# Mutations in a helical minibinder against ribosomal protein uL22

The target is large ribosomal subunit protein uL22 from *Symbiobacterium thermophilum*, possibly a single domain of it. All structures here are modelled, and every binding outcome is a prediction from those models rather than a measurement.

Target sequence: MEVKASARFVRIAPRKVRVVIDLVRGKSVNEALALLKFIPKRASEPVAKVIASAAANAEHNFSLNKDNLYIAKAYVDQGPTLKRYHPRQRGQAFPILKRTSHITVVVKEKEAK

Starting binder, 89 residues: DEEEEFEELKELVDEFVDSDDEEEDEELLEELYKLLKKLFEKIFFGSKESYKKRRVKYRYLLRIFFFLSFFDPEFYEEYEEYYAIFEKQ

Here is the predicted structure of the unmutated complex.
């Protein structure tokens, strides 16, 4: 049983959030949430919220035990790119590209071993 | 002012997280490294604040070092050193 949650339009560069996603992929929900507490909130909070949402959906909709959930899939899709312009220096204007991310997490029950 | 430097640190971390350019990342990491080292030294050797406030700030700086170590291994070496100091208190 796979249970999914997503966050769209997160204002974080996909390359940066992918590092965070890679750290939590395959870990239990509890381990992932604990690890994310050691990462600056700006980078970790959106990922933690998606994980928490997936776990809450699993508990609420399917009566699964959060302590028995792990992150089976986790990935980042590139969202829209925002353009901002630097103040002009030497008569030049340079656009600043601010990327967004769509974060998806899928949790499953751990298999008996 | 130490408070201003912590605000600068927060802004640089946010800028780094938002950045998607490798050259900008390298510049930000160098700035972050210098500022983090400066702040650690101020807290450990020169801060007039209470012990409790210093530990909170120290822990915050350790988290930033840990996060940045995933992008530049030089940060991991410093993280280990400062973490060992923090644990001995």
């Amino acid at each position: 049983m796979e249970v999914k949650a997503s966050a769209r339009f997160v204002r974080i560069a996909p390359r940066k959030v992918r590092v965070v996603i890679d750290l939590v992929r395959g870990k239990s929900v509890n381990e992932a949430l604990a690890l994310l507490k050691f990462i600056p909130k700006r980078a970790s909070e959106p990922v933690a919220k998606v994980i928490a949402s997936a776990a809450a959906n699993a508990e609420h909709n399917f009566s699964l035990n959060k302590d028995n959930l792990y992150i089976a899939k986790a990935y980042v899709d590139q969202g829209p790119t925002l353009k901002r312009y630097h103040p002009r220096q030497r008569g030049q204007a340079f656009p600043i590209l601010k990327r967004t991310s769509h974060i998806t997490v899928v949790v499953k029950e751990k298999e008996a071993k | 002012d130490e408070e201003e430097e912590f605000e600068e640190l927060k802004e640089l971390v946010d800028e780094f997280v938002d950045s998607d350019d490798e050259e900008e990342d390298e510049e930000l990491l160098e700035e972050l490294y210098k500022l983090l080292k400066k702040l650690f030294e101020k807290i450990f050797f020169g801060s007039k604040e209470s012990y409790k406030k210093r530990r909170v700030k120290y822990r915050y700086l350790l988290r930033i070092f840990f996060f940045l170590s995933f992008f530049d291994p030089e940060f991991y070496e410093e993280y280990e050193e400062y973490y060992a100091i923090f644990e001995k208190q």

The starting design meets the target mainly through its first and third helices. On binder helix 1, V13 touches target P40, V17 lies against target I12, R42 and A43, and F16 rests on target K16. Binder D18, D20 and D25 form salt bridges to a basic patch made of target R15, K16, R42 and R99. On helix 3, binder F66, F67, F70 and F71 cover a largely nonpolar surface that includes target V19, L23, F38, I39 and P40, while binder R63 leans on target F38.

All mutations are in the binder. Each mutant is made from the running best, initially the starting design, and compared with it.

## 1. F67H+F70R+F71E

This mutant is predicted to bind worse, and the model cannot place it reliably. The original helix 3 rings cover target V19, L23, I39, P40 and A43. Polar or charged replacements probably suit this greasy surface poorly, though their separate effects are unknown.

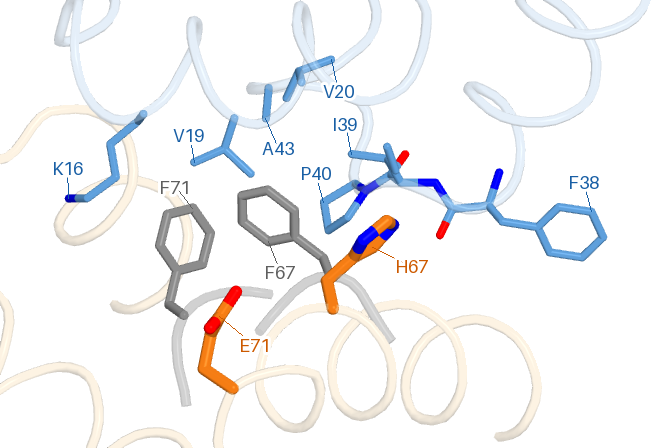
F67H and F71E, laid onto the earlier design's pose near target K16, V19, I39 and P40, with old side chains gray, new ones orange and target residues blue. Dashes in these pictures mark polar contacts in a single prediction; some don't hold up in repeat predictions, and the text doesn't count them.

## 2. V17I+R63S

By the model, this pair is more likely to bind, and it becomes the running best. Binder I17 keeps the valine's contacts and adds a backbone-to-backbone hydrogen bond with target A13. Position 63 moves from target F38 to P40, while binder V13 and D14 loosen their hold. A larger aliphatic group and a smaller helix 3 residue may let the binder settle differently, but neither mutation is isolated.

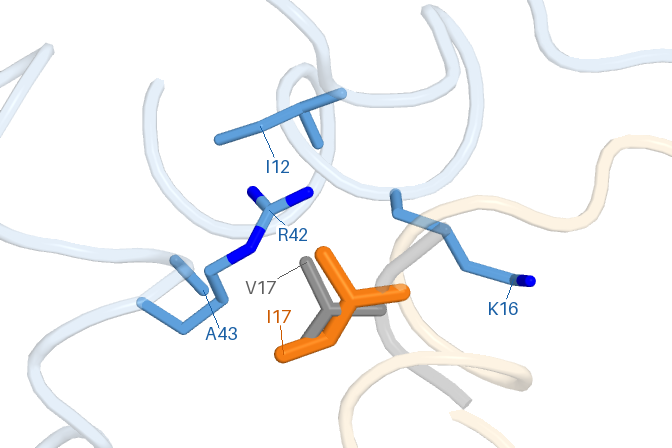
V17I beside target I12, K16, R42 and A43.

## 3. I17V+E24I

Predicted binding is far worse, with no dependable pose. The mutant shortens binder I17, which lies against target I12, R42 and A43, and removes a helix 2 acid that only grazes target I96. Valine supports an interface in the starting design, so losing charge near a basic surface may contribute.

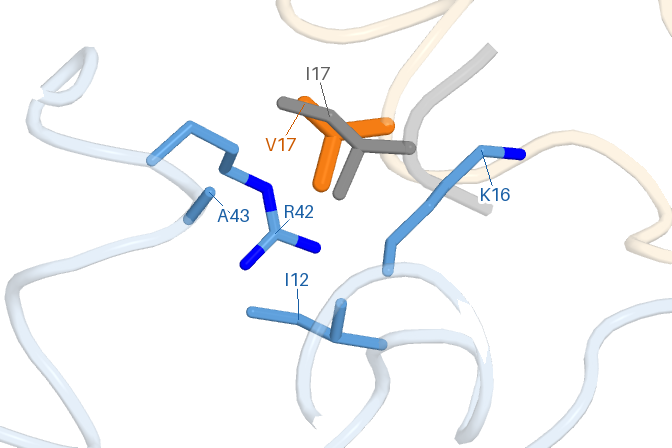
I17V near target I12, R42 and A43.

## 4. D14E+F67M

The model finds this mutant far less likely to bind and gives it no clear position. Binder D14 is marginal to target R42, and glutamate preserves its charge. The likelier cause is exchanging the rigid ring over target I39, P40 and A43 for a flexible methionine.

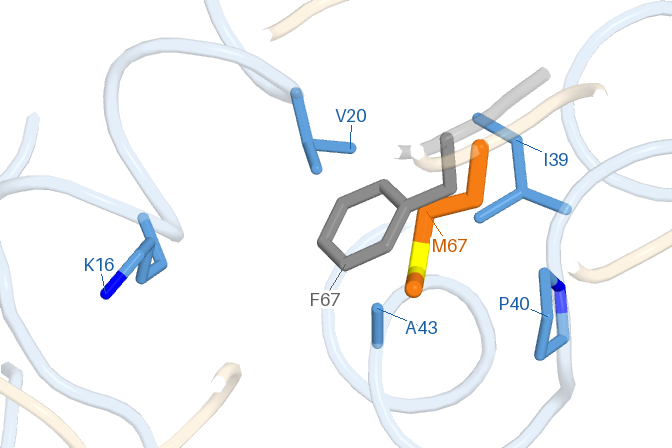
F67M near target I39, P40 and A43.

## 5. E31G+F66Y+Y79F

Predicted binding is about the same, and these mutations are not kept. Binder position 31 has no lasting target contact in either form. Y66 covers target F38 and I39 as phenylalanine does, suggesting that either ring fits. On helix 4, F79 gains contact with target F38 without a net benefit.

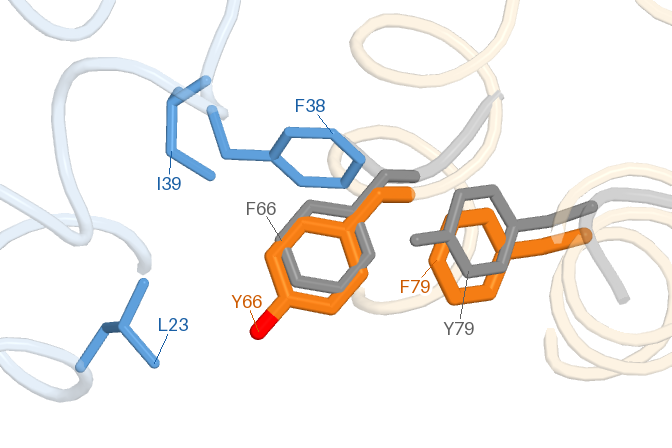
F66Y and Y79F near target L23, F38 and I39.

## 6. F16E

This single mutation is predicted to bind far worse, and the pose becomes uncertain. Binder F16 lies along target K16 and hydrogen-bonds to it through the backbone. Although glutamate complements lysine's charge, the ring apparently matters more, perhaps by covering the lysine's hydrocarbon stem or supporting the binder's fold.

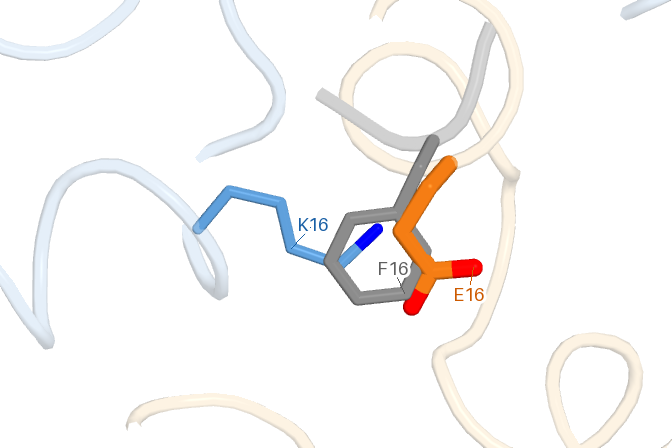
F16E beside target K16, laid onto the earlier design's pose.

## 7. V56M+S63R

The pair is less likely to bind, by the model. Binder position 56 stays off the interface. The restored R63 trades contact with target P40 for F38 and a hydrogen bond to the target K37 backbone, but binder I17 loses its bond to target A13. This suggests that a long residue at 63 disturbs the seating of helix 1.

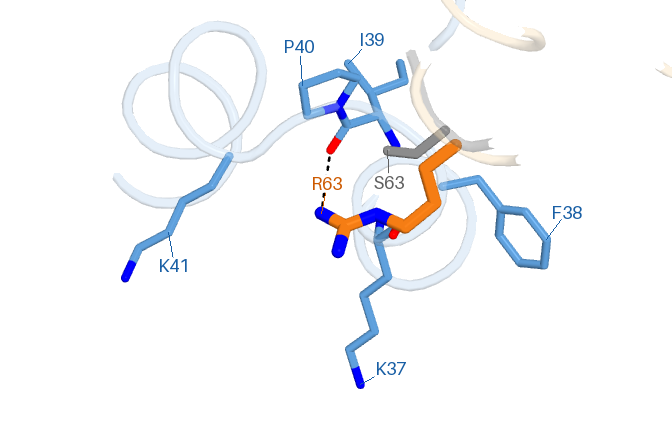
S63R near target K37, F38 and P40.

## 8. F65L+F66L+F67Y

The mutant is predicted to bind better and replaces the running best. Binder Y67 keeps a ring against target P40 and A43, gives up I39 for V19, and hydrogen-bonds to the target K16 backbone. L66 only brushes target F38 and I39, and position 65 remains out of contact. The tyrosine hydroxyl is the most plausible source of the gain, although it is not tested alone.

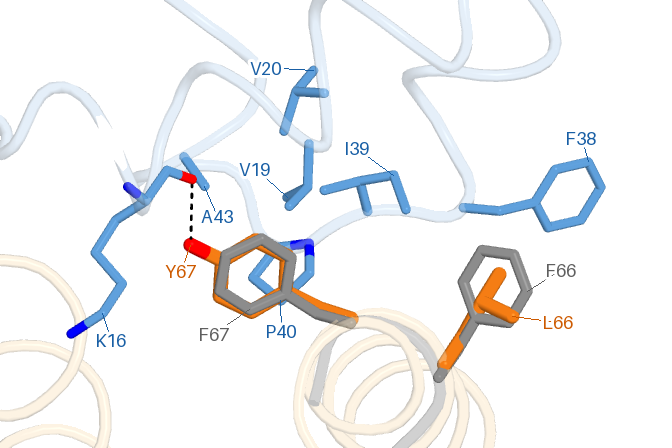
F67Y and F66L among target K16, V19, F38, I39, P40 and A43.

## 9. E22Y+D25Q

These mutations make binding far less likely, by the model, and leave no trustworthy pose. Both remove acids from helix 2. Binder E22 is peripheral to target R15, but D25 forms salt bridges with target R15 and K16, which neutral glutamine cannot reproduce.

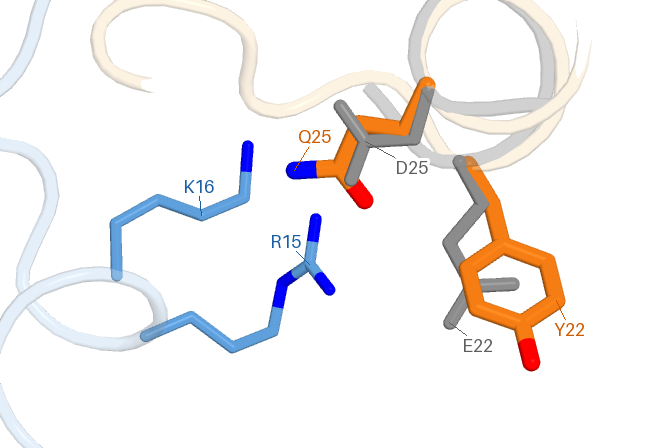
E22Y and D25Q near target R15 and K16, laid onto the earlier design's pose.

## 10. I64F+F70I+F71M

Binding is predicted to be far worse, and the placement is unresolved. Binder F70 and F71 cover target V19, with F71 also against target K16. The replacements are nonpolar, so shape may matter as well as hydrophobicity. Added bulk at position 64, at the edge of target P40, could also interfere.

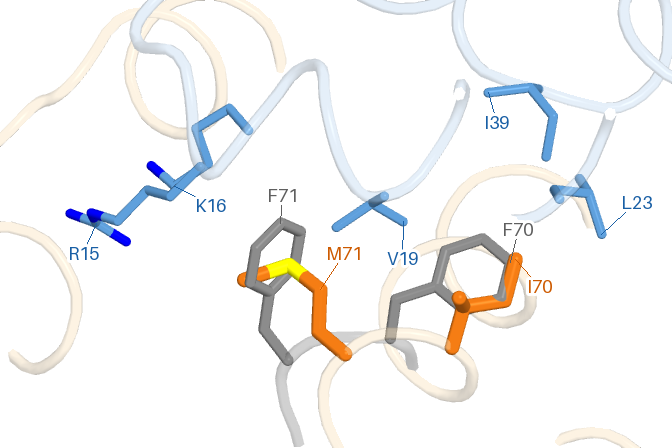
F71M and F70I near target K16, V19 and L23.

## 11. E22W+Y67L

By the model, this mutant is far less likely to bind, with no settled pose. Leucine can supply neither the flat ring of binder Y67 over target V19, P40 and A43 nor its hydrogen bond to the target K16 backbone. E22W also removes an acid near target R15, so the cause may be shared.

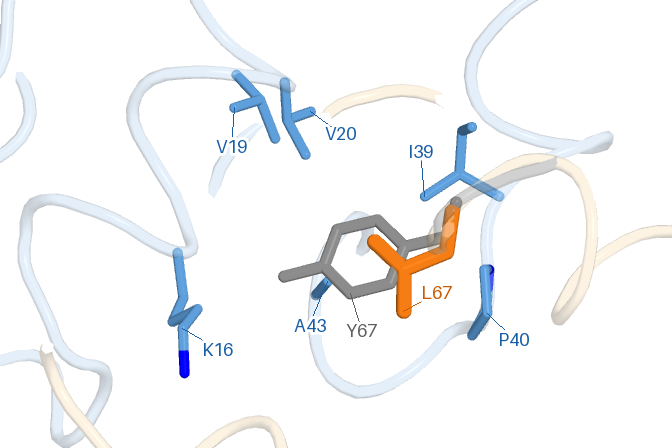
Y67L near target K16, V19, P40 and A43, laid onto the earlier design's pose.

## 12. L66Y+E80K

The model predicts better binding, and both mutations enter the running best. Binder Y66 restores the contact with target F38 and I39 that leucine scarcely makes. Position 80, on helix 4, has no stable target contact before or after. The ring is the simpler explanation, though an indirect effect of K80 is possible.

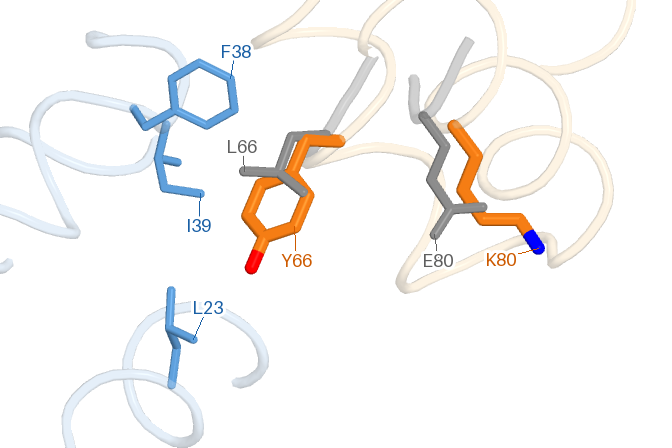
L66Y and E80K, with target L23, F38 and I39.

## 13. F16E+F70L

This combination is predicted to bind far worse. Binder E16 forms a salt bridge with target K16 and keeps the backbone hydrogen bond, while L70 still touches target V19. However, binder Y67 loses its bond to the target K16 backbone and its contact with V19, and binder I17 leaves target I12. The new charge pair and a new contact from binder R59 to target F38 apparently cannot compensate.

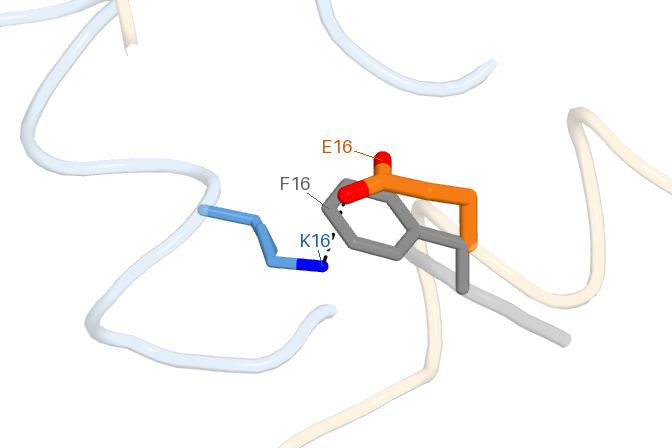
F16E beside target K16.

## 14. E22D+S63A+Y66L

The mutant is far less likely to bind, by the model. Binder D22 gains a salt bridge with target R15, and A63 and V13 meet target F38 and P40, respectively. Yet L66 loses the tyrosine's hold on target F38 and I39, while binder I17 and D20 slip from target I12 and A13. The result fits a preference for a ring at 66 without isolating it.

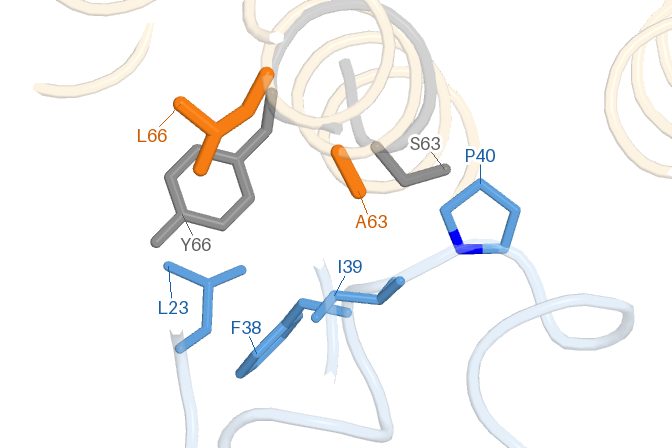
S63A and Y66L near target F38, I39 and P40.

## 15. D20N+D25I+S63N

Far worse binding is predicted, and no reliable complex emerges. The mutant removes the charges that pair binder loop residue D20 with target R99, and binder D25 with target R15 and K16. That loss probably dominates, though N63 also adds bulk beside target F38, I39 and P40.

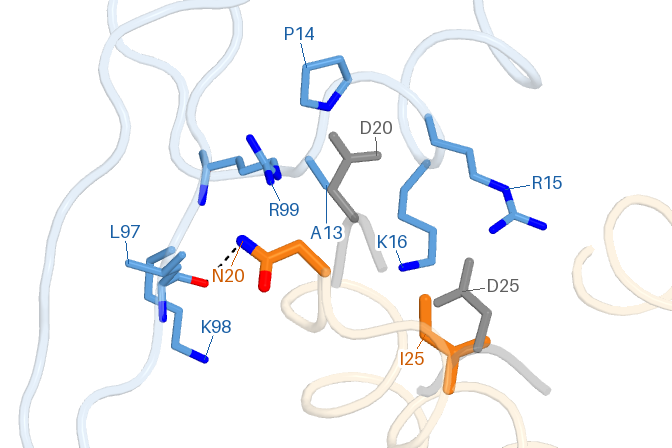
D20N and D25I near target R15, K16 and R99.

## 16. D18Q+S63N+Y67N

Binding is far less likely, by the model, and the pose is again doubtful. Glutamine cannot keep the salt bridges from binder D18 to target R42 and K98. N67 is too short to reproduce the tyrosine's reach across target V19, V20, P40 and A43. Either loss could explain the result, and the effect of N63 is unresolved.

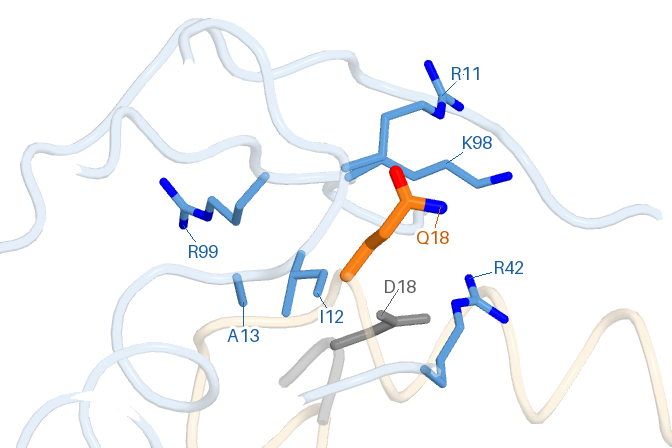
D18Q near target R42, K98 and R99.

## 17. I64A

This single mutation is predicted to bind better and is kept. Both side chains only skim target P40, so the contact changes lie elsewhere. Binder V13 meets target P40, binder F70 reaches target L23, and binder D20 leaves target A13 while gaining a hydrogen bond to the target R99 backbone. Removing bulk may let the helices seat more favorably.

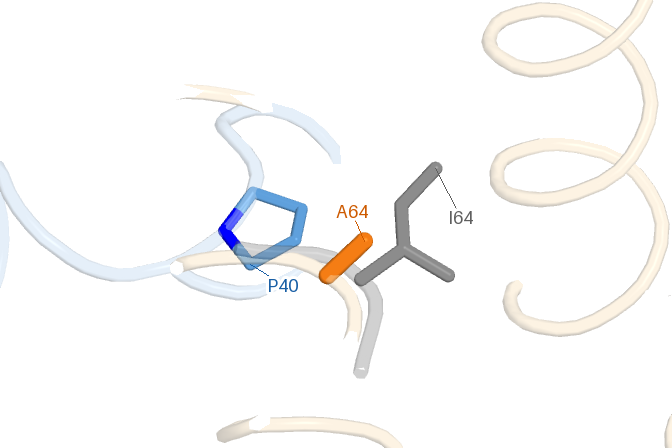
I64A beside target P40.

## The best design and what the target favors

The best design overall carries V17I+R63S+I64A+F65L+F66Y+F67Y+E80K. It is predicted to bind far better than the start, with a confidently modelled interface.

Final binder: DEEEEFEELKELVDEFIDSDDEEEDEELLEELYKLLKKLFEKIFFGSKESYKKRRVKYRYLLSALYYLSFFDPEFYEEYKEYYAIFEKQ

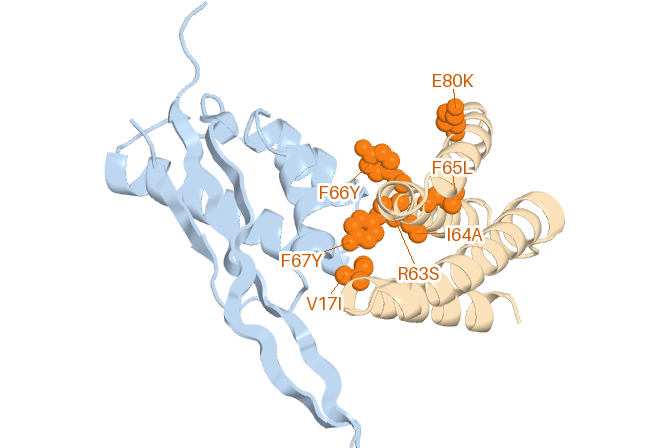
The whole final complex, with the target pale blue, the binder pale orange and side chains that differ from the start as orange spheres.

The predictions favor an aromatic face on binder helix 3: Y66 over target F38 and I39, F70 and F71 around target V19, and Y67, which combines nonpolar contact with a hydrogen bond to the target K16 backbone. Small residues appear to suit binder positions 63 and 64, near target F38 and P40. On helix 1, the model favors F16 against target K16 and I17 against target I12, R42 and A43. Acids at binder positions 18, 20 and 25 complement target R42, R99, R15 and K16.

The predictions argue against neutralizing those acids, restoring bulk at 63 or 64, or replacing the rings at 16, 67, 70 and 71 with aliphatic or small polar or charged groups. An added salt bridge is not expected to help if nonpolar contacts are lost with it. Only F16E and I64A are tested alone, so the other preferences are inferences from combined mutations.